The starting design was a 69-residue minibinder directed at an Hpt domain-containing protein from Oceanobacter.

Target: MSSPVHFDADSLKLLKDVMEEEFDELIGLFVADSEERLPVMKAALQQQLAGELMSQAHSFKGASGNVCAVTLSEYNRQLEDHLRSASETSQYDWPLLTRLLDEVETEYLAVRRVIDDGL

Starting design: MIEILFEDKYELRVAYYRDGELMAYIVLVDEEGNGIYDYAELYDKNGKFVVKIDRERWLKIFLRWLRKQ

Predicted complex (target, then binder):
Amino acid sequence: MSSPVHFDADSLKLLKDVMEEEFDELIGLFVADSEERLPVMKAALQQQLAGELMSQAHSFKGASGNVCAVTLSEYNRQLEDHLRSASETSQYDWPLLTRLLDEVETEYLAVRRVIDDGL
Amino acid sequence: MIEILFEDKYELRVAYYRDGELMAYIVLVDEEGNGIYDYAELYDKNGKFVVKIDRERWLKIFLRWLRKQ
């Protein structure tokens, strides 16, 4: 099911209200971290470094959640879960993993656009 | 305004109010029980987890709330 929701709006509003001036710094750190992380994930996928990719997805899931980017967090959860399941059987579906990382990147770009337009 | 709801060795749980309305719950966590809170967890008024706030940020937020008391 496709989800047009990038952020949990109620949670984001609460977070912004609670953090006040710290909110902009949090968002800025998230953007910087995400832009360093995505190339690392793409390289790990290309090199079939499943453990590294899983670790990165786990971290990206957490970072996304911390800014209420719920769809981005969910896509990273799906990527992480598929990698974890595949590690149990040593049967990796690399075409699927490629599509999942494409979804992560596409969703990040959508999140970035919303951030750039003003939260 | 902040209301302390619960405190033990490992956590301090508070309710955050704005204009008399409950807005959120905050749980300050001391994982080691050593008197130092390592992070905070933010929950909405319905008890749904929102985010974890690292030590540096929650200290700034909390001090700001104390000033408003």
């Amino acid at each position: 099911m496709s989800s047009p929701v990038h952020f949990d709006a109620d949670s984001l509003k609460l977070l912004k209200d609670v953090m006040e001036e710290e909110f902009d710094e949090l968002i800025g750190l998230f953007v910087a971290d995400s832009e360093e992380r995505l190339p690392v994930m793409k390289a790990a996928l290309q090199q079939q470094l499943a453990g590294e990719l899983m670790s990165q997805a786990h971290s990206f899931k957490g970072a996304s959640g911390n800014v209420c980017a719920v769809t981005l967090s969910e896509y990273n959860r799906q990527l992480e879960d598929h990698l974890r399941s595949a590690s149990e059987t040593s049967q990796y579906d690399w075409p699927l993993l490629t599509r999942l990382l494409d979804e992560v990147e596409t969703e990040y770009l959508a999140v970035r656009r919303v951030i750039d337009d003003g939260l | 305004m902040i209301e302390i709801l619960f405190e033990d060795k490992y956590e301090l749980r508070v309710a955050y109010y704005r204009d008399g309305e409950l807005m959120a719950y905050i749980v300050l966590v001391d994982e080691e029980g050593n008197g130092i809170y390592d992070y905070a967890e933010l929950y909405d008024k319905n008890g749904k987890f929102v985010v974890k706030i690292d030590r540096e940020r929650w200290l700034k937020i909390f001090l700001r709330w104390l000033r408003k008391q």

The binder rested its sheet and helix against a largely helical surface. From the sheet, Ala24, Leu42, Val50 and Val51 covered target Ser11, Leu14, Leu15, Val18 and Asn66. From the helix, Arg57, Ile61 and Trp65 met target Val18, Met19 and Leu26. Binder Arg18, Lys48, Lys60 and Lys68 formed salt bridges with target Asp17, Asp8, Glu22 and Glu20, respectively. All structures and binding effects here were computed rather than measured, and may be mistaken.

## Candidate 1: Arg18Tyr and Arg64Lys

Against the target, the Arg18Tyr/Arg64Lys variant was predicted to perform worse than the starting design. Binder Arg18 had formed a salt bridge with target Asp17, whereas the neutral tyrosine made no lasting contact. Lys64 paired with target Glu21 and Glu22, which the arginine had only grazed, but this apparently did not compensate.

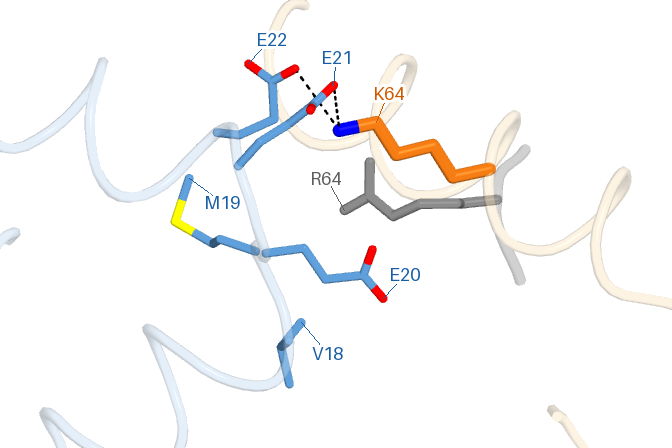
Arg64Lys beside target Glu20, Glu21 and Glu22, with the old side chain in gray, the new one in orange and target residues in blue. Dashes in these pictures mark polar contacts in a single prediction; some don't hold up in repeat predictions, and the text doesn't count them.

## Candidate 2: Ile36Glu and Val50Ala

With Ile36Glu and Val50Ala in place, the binder outperformed the starting design in the prediction and became the running best. Loop position 36 stayed off the target. Ala50 kept valine's contact with target Ser11 and added a backbone hydrogen bond to it, perhaps because a smaller side chain let the strand approach, although neither mutation was tested alone. Binder Arg18 gained a salt bridge with target Glu20, while Lys48 lost its own.

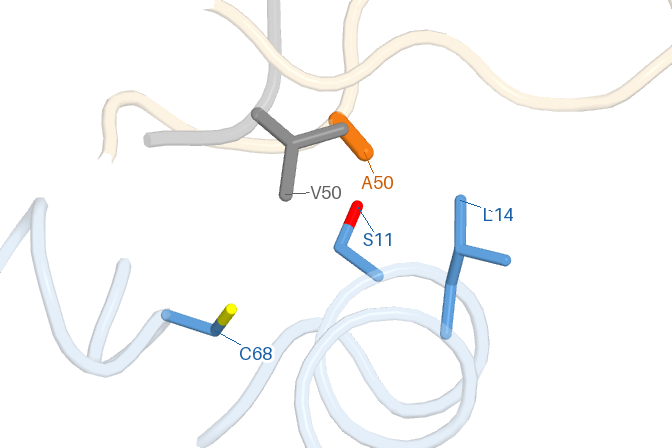
Val50Ala with target Ser11, Leu14 and Cys68.

## Candidate 3: Ala24Gln and Leu42Val

The Ala24Gln/Leu42Val variant, set against the running best, was a far weaker predicted binder. No reliable binding arrangement emerged. Binder Ala24 had touched target Leu14, and Leu42 had spanned Leu14, Leu15 and Val18. A larger polar group and a shorter branched one could each have spoiled this hydrophobic fit.

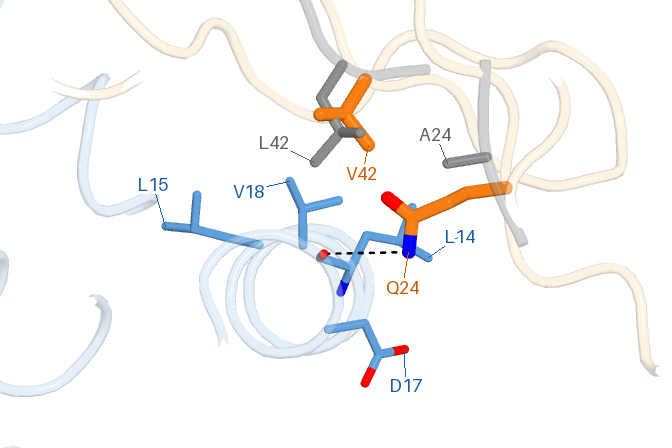
Leu42Val and Ala24Gln with target Leu14, Leu15, Asp17 and Val18.

## Candidate 4: Leu42Val and Ala50Val

Checked in silico, Leu42Val with Ala50Val looked like a large downgrade. The model could not place the binder with confidence. Valine at 42 may have fallen short of the target's hydrophobic patch, while restoring valine at 50 may have cost the backbone hydrogen bond to target Ser11.

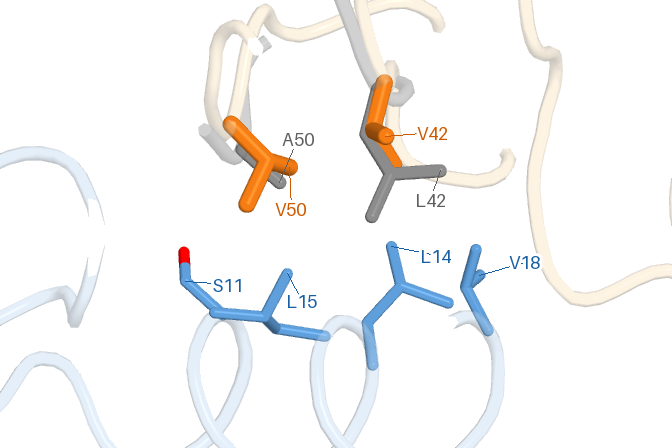
Leu42Val and Ala50Val with target Ser11, Leu14, Leu15 and Val18.

## Candidate 5: Val51Phe and Arg64Tyr

For Val51Phe with Arg64Tyr, predicted binding deteriorated sharply. The binder moved: Phe51 reached target Ser11 and Leu14 but left Asn66, and binder Leu42 lost target Leu14 and Leu15, suggesting that the ring had crowded it out. Tyr64 merely brushed target Glu22, giving up arginine's salt bridge with Glu20 and hydrogen bonds to the Val18 and Met19 backbone.

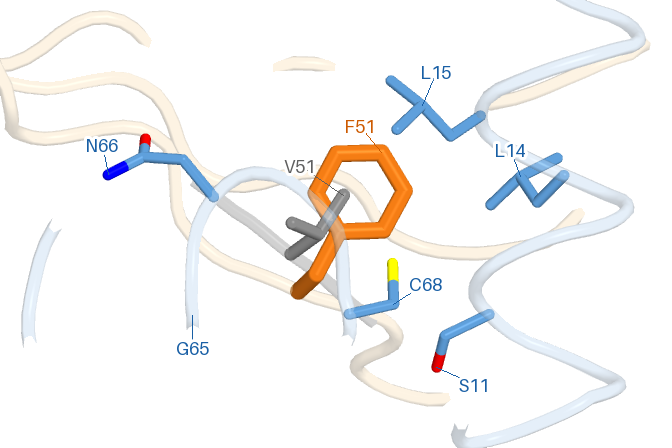
Val51Phe with target Ser11, Leu14, Leu15, Asn66 and Cys68.

## Candidate 6: Trp65Met

Against the target, the Trp65Met variant performed on par with the running best in the model. Binder Trp65 had rested against target Val18, which methionine scarcely reached, and some nearby hydrophobic contacts lapsed. The large ring therefore seemed dispensable in this arrangement, but the mutation was not carried forward.

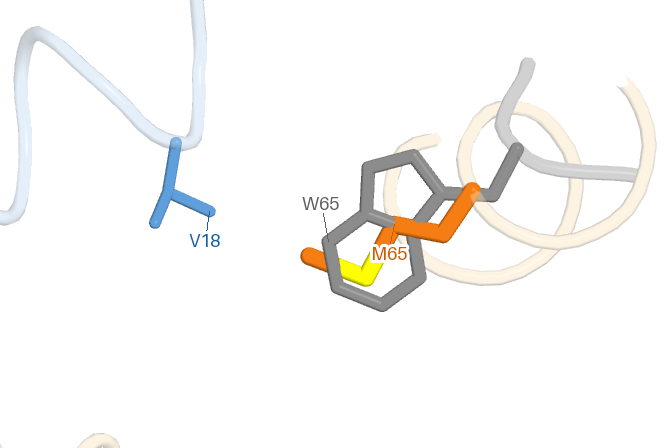
Trp65Met with target Val18.

## Candidate 7: Leu42Arg and Ile53His

Against the target, the Leu42Arg/Ile53His variant was predicted to perform far worse than the running best. Its placement was uncertain. Both original side chains had contacted target Leu15, and a charged and a polar replacement were probably costly to bury against that nonpolar surface.

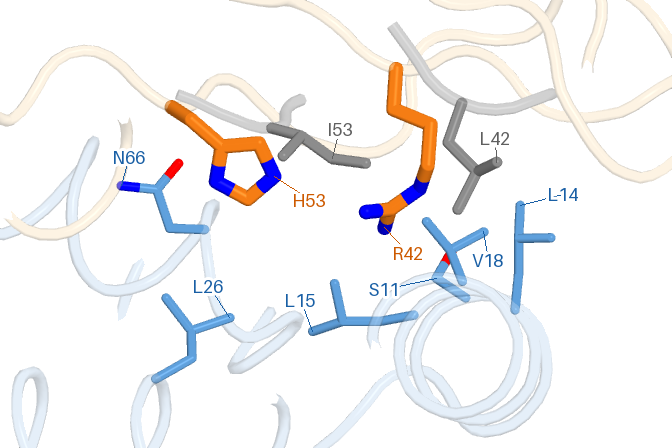
Leu42Arg and Ile53His with target Leu14, Leu15, Val18, Leu26 and Asn66.

## Candidate 8: Ile53Lys

With Ile53Lys in place, the modelled binder underperformed the running best by a wide margin. This mutation alone left it without a dependable docking position. Isoleucine had lain against target Leu15, where a lysine's charge would likely have lost water without finding an acidic partner.

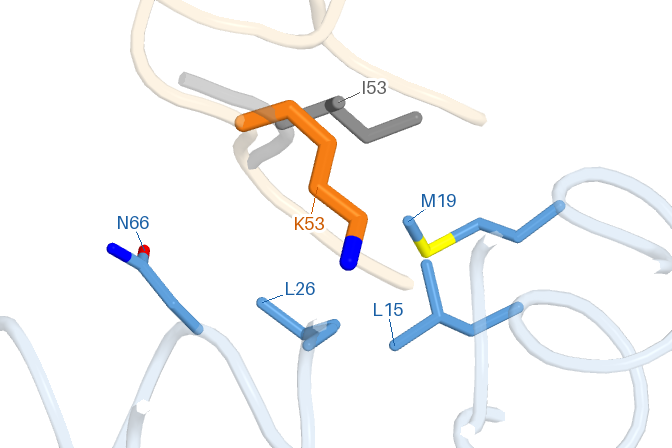
Ile53Lys laid onto the earlier design's pose, with target Leu15, Met19, Leu26 and Asn66.

## Candidate 9: Tyr43His

The Tyr43His variant, set against the running best, was computed to be a much weaker binder. No convincing complex formed. Binder Tyr43 had only skimmed target Leu14, so the contacts did not explain the loss. The tyrosine may instead have supported the binder's own fold.

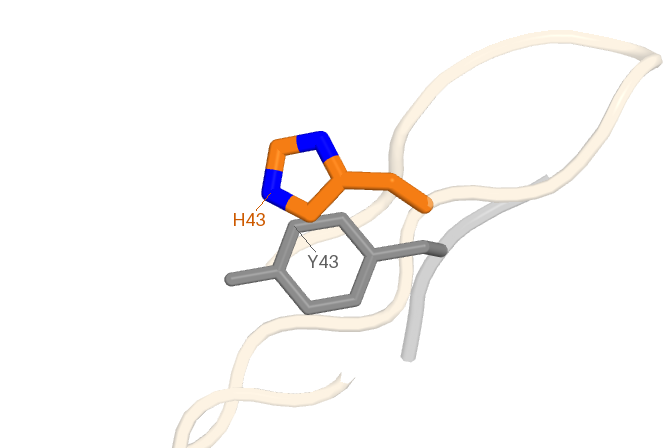
Tyr43His, with no target residue close enough to be drawn.

## Candidate 10: Leu42Asp

Checked in silico, Leu42Asp looked like a severe downgrade. The binder could no longer be positioned reliably. With no accompanying mutation, this result tied the loss to position 42, plausibly because a short, charged carboxylate could not replace leucine's hydrophobic contact with target Leu14, Leu15 and Val18.

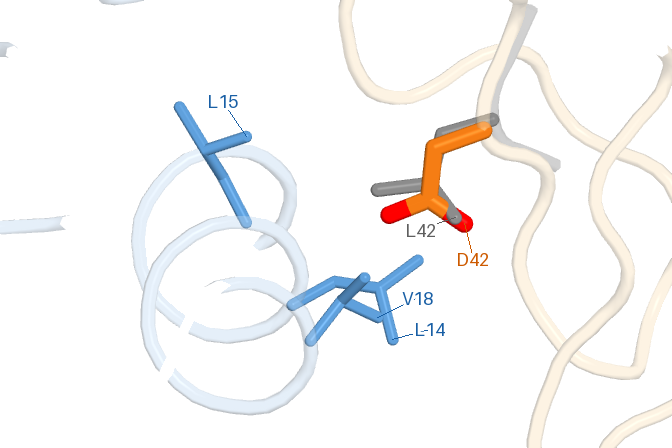
Leu42Asp laid onto the earlier design's pose, with target Leu14, Leu15 and Val18.

## Candidate 11: Arg18Trp and Ala24Leu

For Arg18Trp with Ala24Leu, predicted binding deteriorated greatly. The model offered no trustworthy arrangement. Tryptophan could not reproduce the salt bridge from binder Arg18 to target Glu20, and leucine may have been too bulky where alanine had met target Leu14. Either could have been responsible.

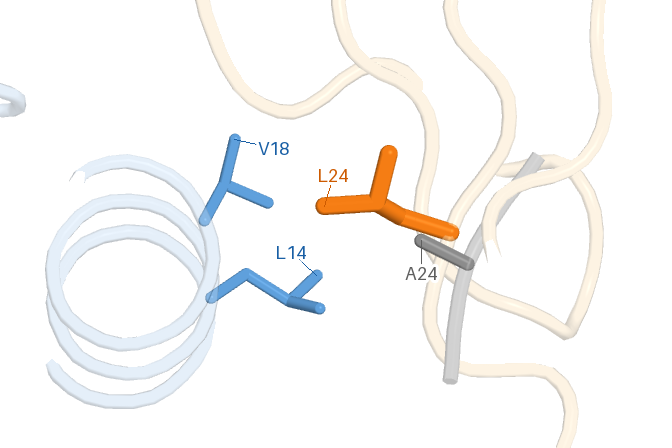
Ala24Leu with target Leu14 and Val18.

## Candidate 12: Ile53Lys and Arg64Tyr

Against the target, the Ile53Lys/Arg64Tyr variant performed far worse than the running best in the prediction. Its binding mode was unresolved. Tyrosine removed the charge that had paired with target Glu20, but Ile53Lys had been similarly damaging alone, so little could be concluded about position 64.

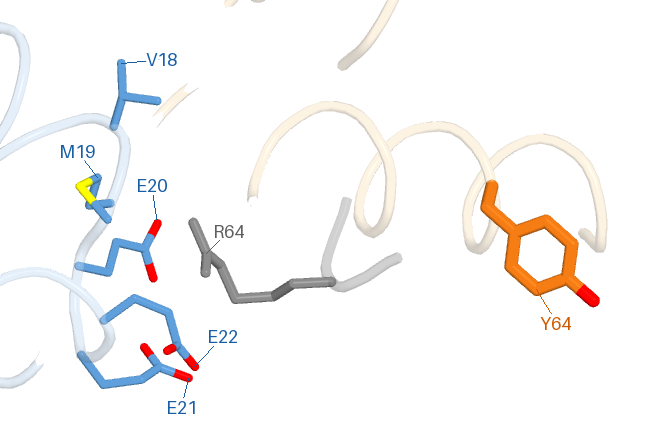
Arg64Tyr laid onto the earlier design's pose, with target Val18, Met19, Glu20, Glu21 and Glu22.

## Candidate 13: Tyr16Phe and Glu21Arg

Against the target, the Tyr16Phe/Glu21Arg variant was predicted to perform far better than the running best, and replaced it. Binder Tyr16 had hovered near target Glu20, whereas Phe16, lacking the hydroxyl, settled against nonpolar Val18. Binder position 21 made no persistent contact before or after, though its charge reversal may have suited this acidic target. The two effects were not separated.

The binder also repositioned. Its Ala24, Val51 and Ile53 withdrew from target Leu14 and Leu15, while the backbone of its Lys52 and Asp54 gained hydrogen bonds to target Asn66, and its Arg18 gained one to the backbone of target Val18.

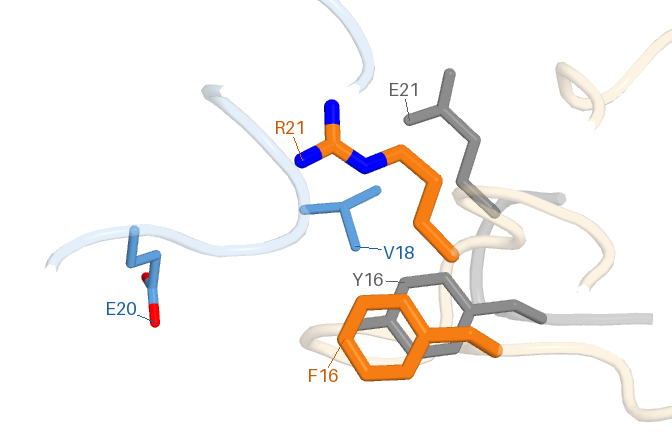
Tyr16Phe and Glu21Arg with target Val18 and Glu20.

## Candidate 14: Arg18Ala

With Arg18Ala in place, the binder heavily underperformed the running best in the model. Arginine had hydrogen-bonded to the backbone of target Asp17 and Val18 and paired with Glu20; alanine did none of this. The binder slid, losing its Lys52 and Asp54 backbone bonds to target Asn66, which suggested that Arg18 helped hold the whole arrangement.

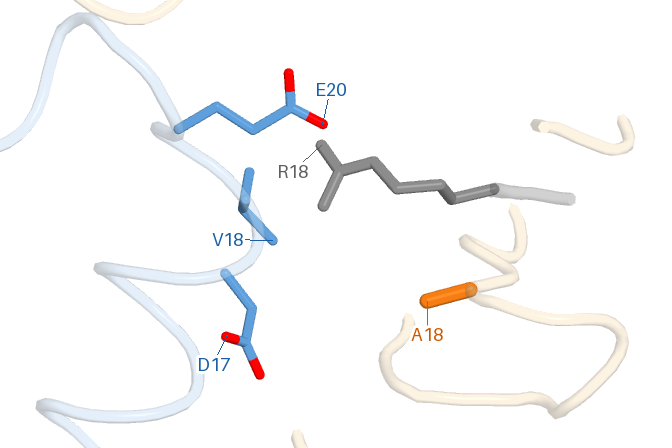
Arg18Ala with target Asp17, Val18 and Glu20.

## Candidate 15: Leu42Ser and Ala50Leu

The Leu42Ser/Ala50Leu variant, set against the running best, was a far weaker predicted binder. No credible docking was found. Small, polar serine probably left target Leu14, Leu15 and Val18 poorly covered, while leucine added bulk where binder Ala50 had sat close to target Ser11.

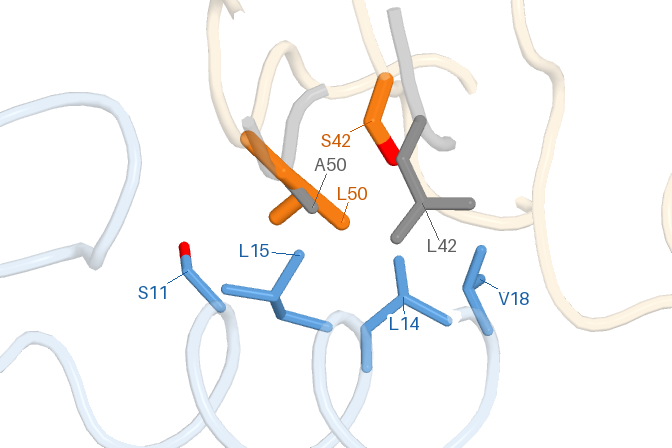
Ala50Leu and Leu42Ser with target Ser11, Leu14, Leu15 and Val18.

## Candidate 16: Ala24Ile and Leu42Met

Checked in silico, Ala24Ile with Leu42Met looked like a major downgrade. Ile24 pressed against target Leu14 and Val18, which alanine had only approached, but Met42 lost leucine's contact with Leu14. Binder Asp54 also lost its hydrogen bonds to target Asn66. Both replacements were hydrophobic, so shape seemed to matter as well as polarity.

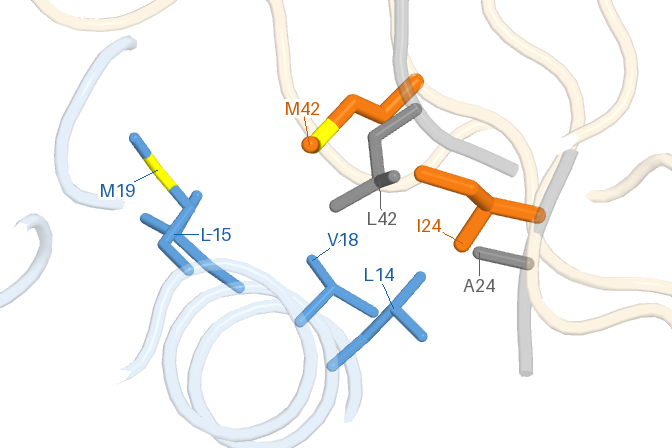
Leu42Met and Ala24Ile with target Leu14, Leu15, Val18 and Met19.

## Candidate 17: Arg21Lys and Ala50Val

For Arg21Lys with Ala50Val, predicted binding deteriorated markedly. Binder position 21 stayed positive and away from the target. Val50 still touched target Ser11 but lost the backbone hydrogen bond, and the binder shifted, breaking the bond from its Lys52 to target Asn66. Added bulk at 50 was the likelier cause, though it was not isolated.

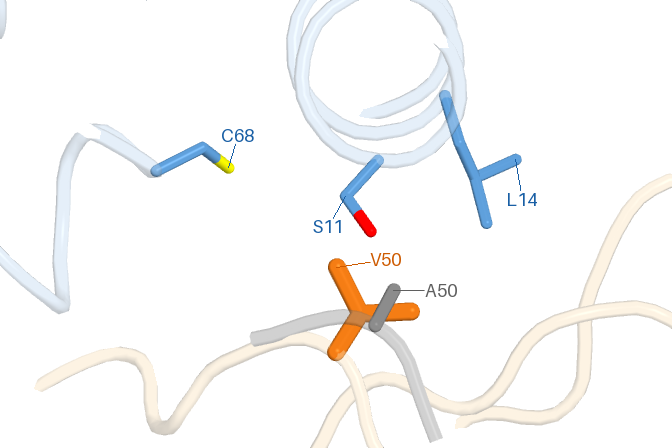
Ala50Val with target Ser11, Leu14 and Cys68.

## Candidate 18: Ile53Asn and Arg64His

Against the target, the Ile53Asn/Arg64His variant performed far worse than the running best in the model. Asn53 hydrogen-bonded to the backbone of target Asn66, where isoleucine had made only light contact. His64 exchanged arginine's salt bridge with target Glu25 for a hydrogen bond to Glu20. These new bonds apparently did not offset a displacement that separated binder Lys52 from target Asn66 and binder Arg18 from the target Val18 backbone.

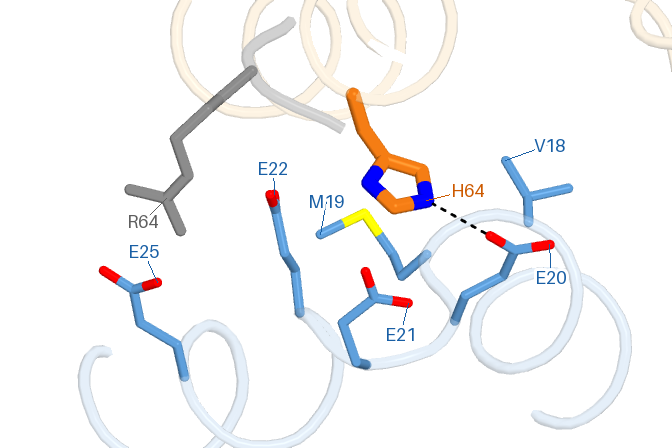
Arg64His with target Glu20, Glu21, Glu22 and Glu25.

## Candidate 19: Trp58His

Against the target, the Trp58His variant was predicted to perform far better than the running best, and was kept. Histidine gave up tryptophan's contacts with target Phe30 and Val67, retained those with Leu26, Leu29, Ala63 and Asn66, and added a hydrogen bond to Asn66. Binder Arg55 newly lay along target Ser59, Gly62 and Ala63. The smaller, more polar ring probably suited this mixed surface and let the neighbouring loop draw closer.

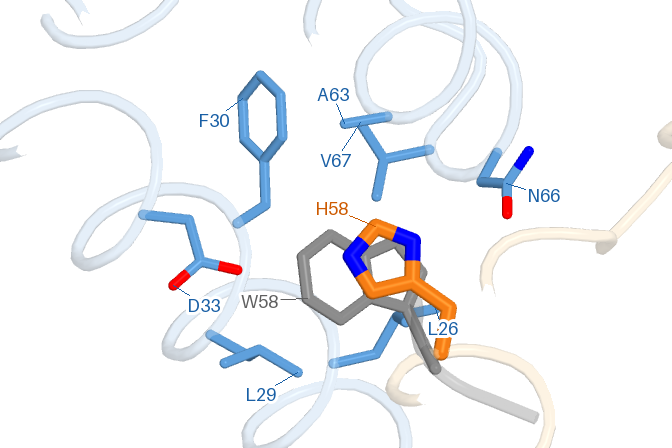
Trp58His with target Leu26, Leu29, Phe30, Ala63, Asn66 and Val67.

## What the target wants from a binder

Candidate 19 was the best design overall, carrying Tyr16Phe, Glu21Arg, Ile36Glu, Val50Ala and Trp58His. Its predicted binding was far better than that of the starting design, and its interface was modelled with confidence.

Final design: MIEILFEDKYELRVAFYRDGRLMAYIVLVDEEGNGEYDYAELYDKNGKFAVKIDRERHLKIFLRWLRKQ

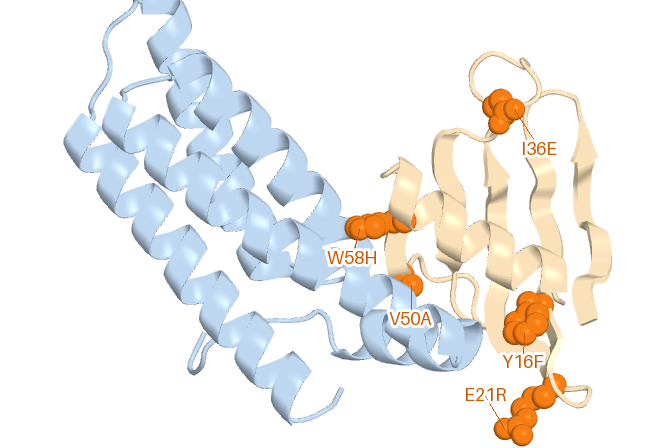
The final complex, with the target in pale blue, the binder in pale orange and the side chains that differ from the start as orange spheres.

The predictions favored hydrophobic cover for target Leu14, Leu15 and Val18, supplied by binder Leu42 and Phe16. Along the binder's helix, Ile61, Phe62 and Trp65 continued that cover over target Met19, Leu26 and Leu29. Target Asn66 was the polar anchor, hydrogen-bonded by the backbone of binder Lys52, Asp54 and Arg55 and by His58, where a compact polar ring was preferred to tryptophan.

The target's acidic residues were met by positive side chains. Binder Arg18, at target Glu20, had the clearest support, while Arg57, Arg64 and Lys68 paired with target Asp33, Glu25 and Glu22, respectively. Alanine appeared to suit binder positions 24 and 50, although that evidence came only from paired mutations.

The predictions argued against every replacement tried for binder Leu42, against polar or charged groups at 53, and against removing Arg18 or changing Tyr43 to histidine. More tentatively, they disfavored added bulk at 24, 50 and 51, where a larger side chain risked displacing the binder from its hydrogen bonds and hydrophobic contacts.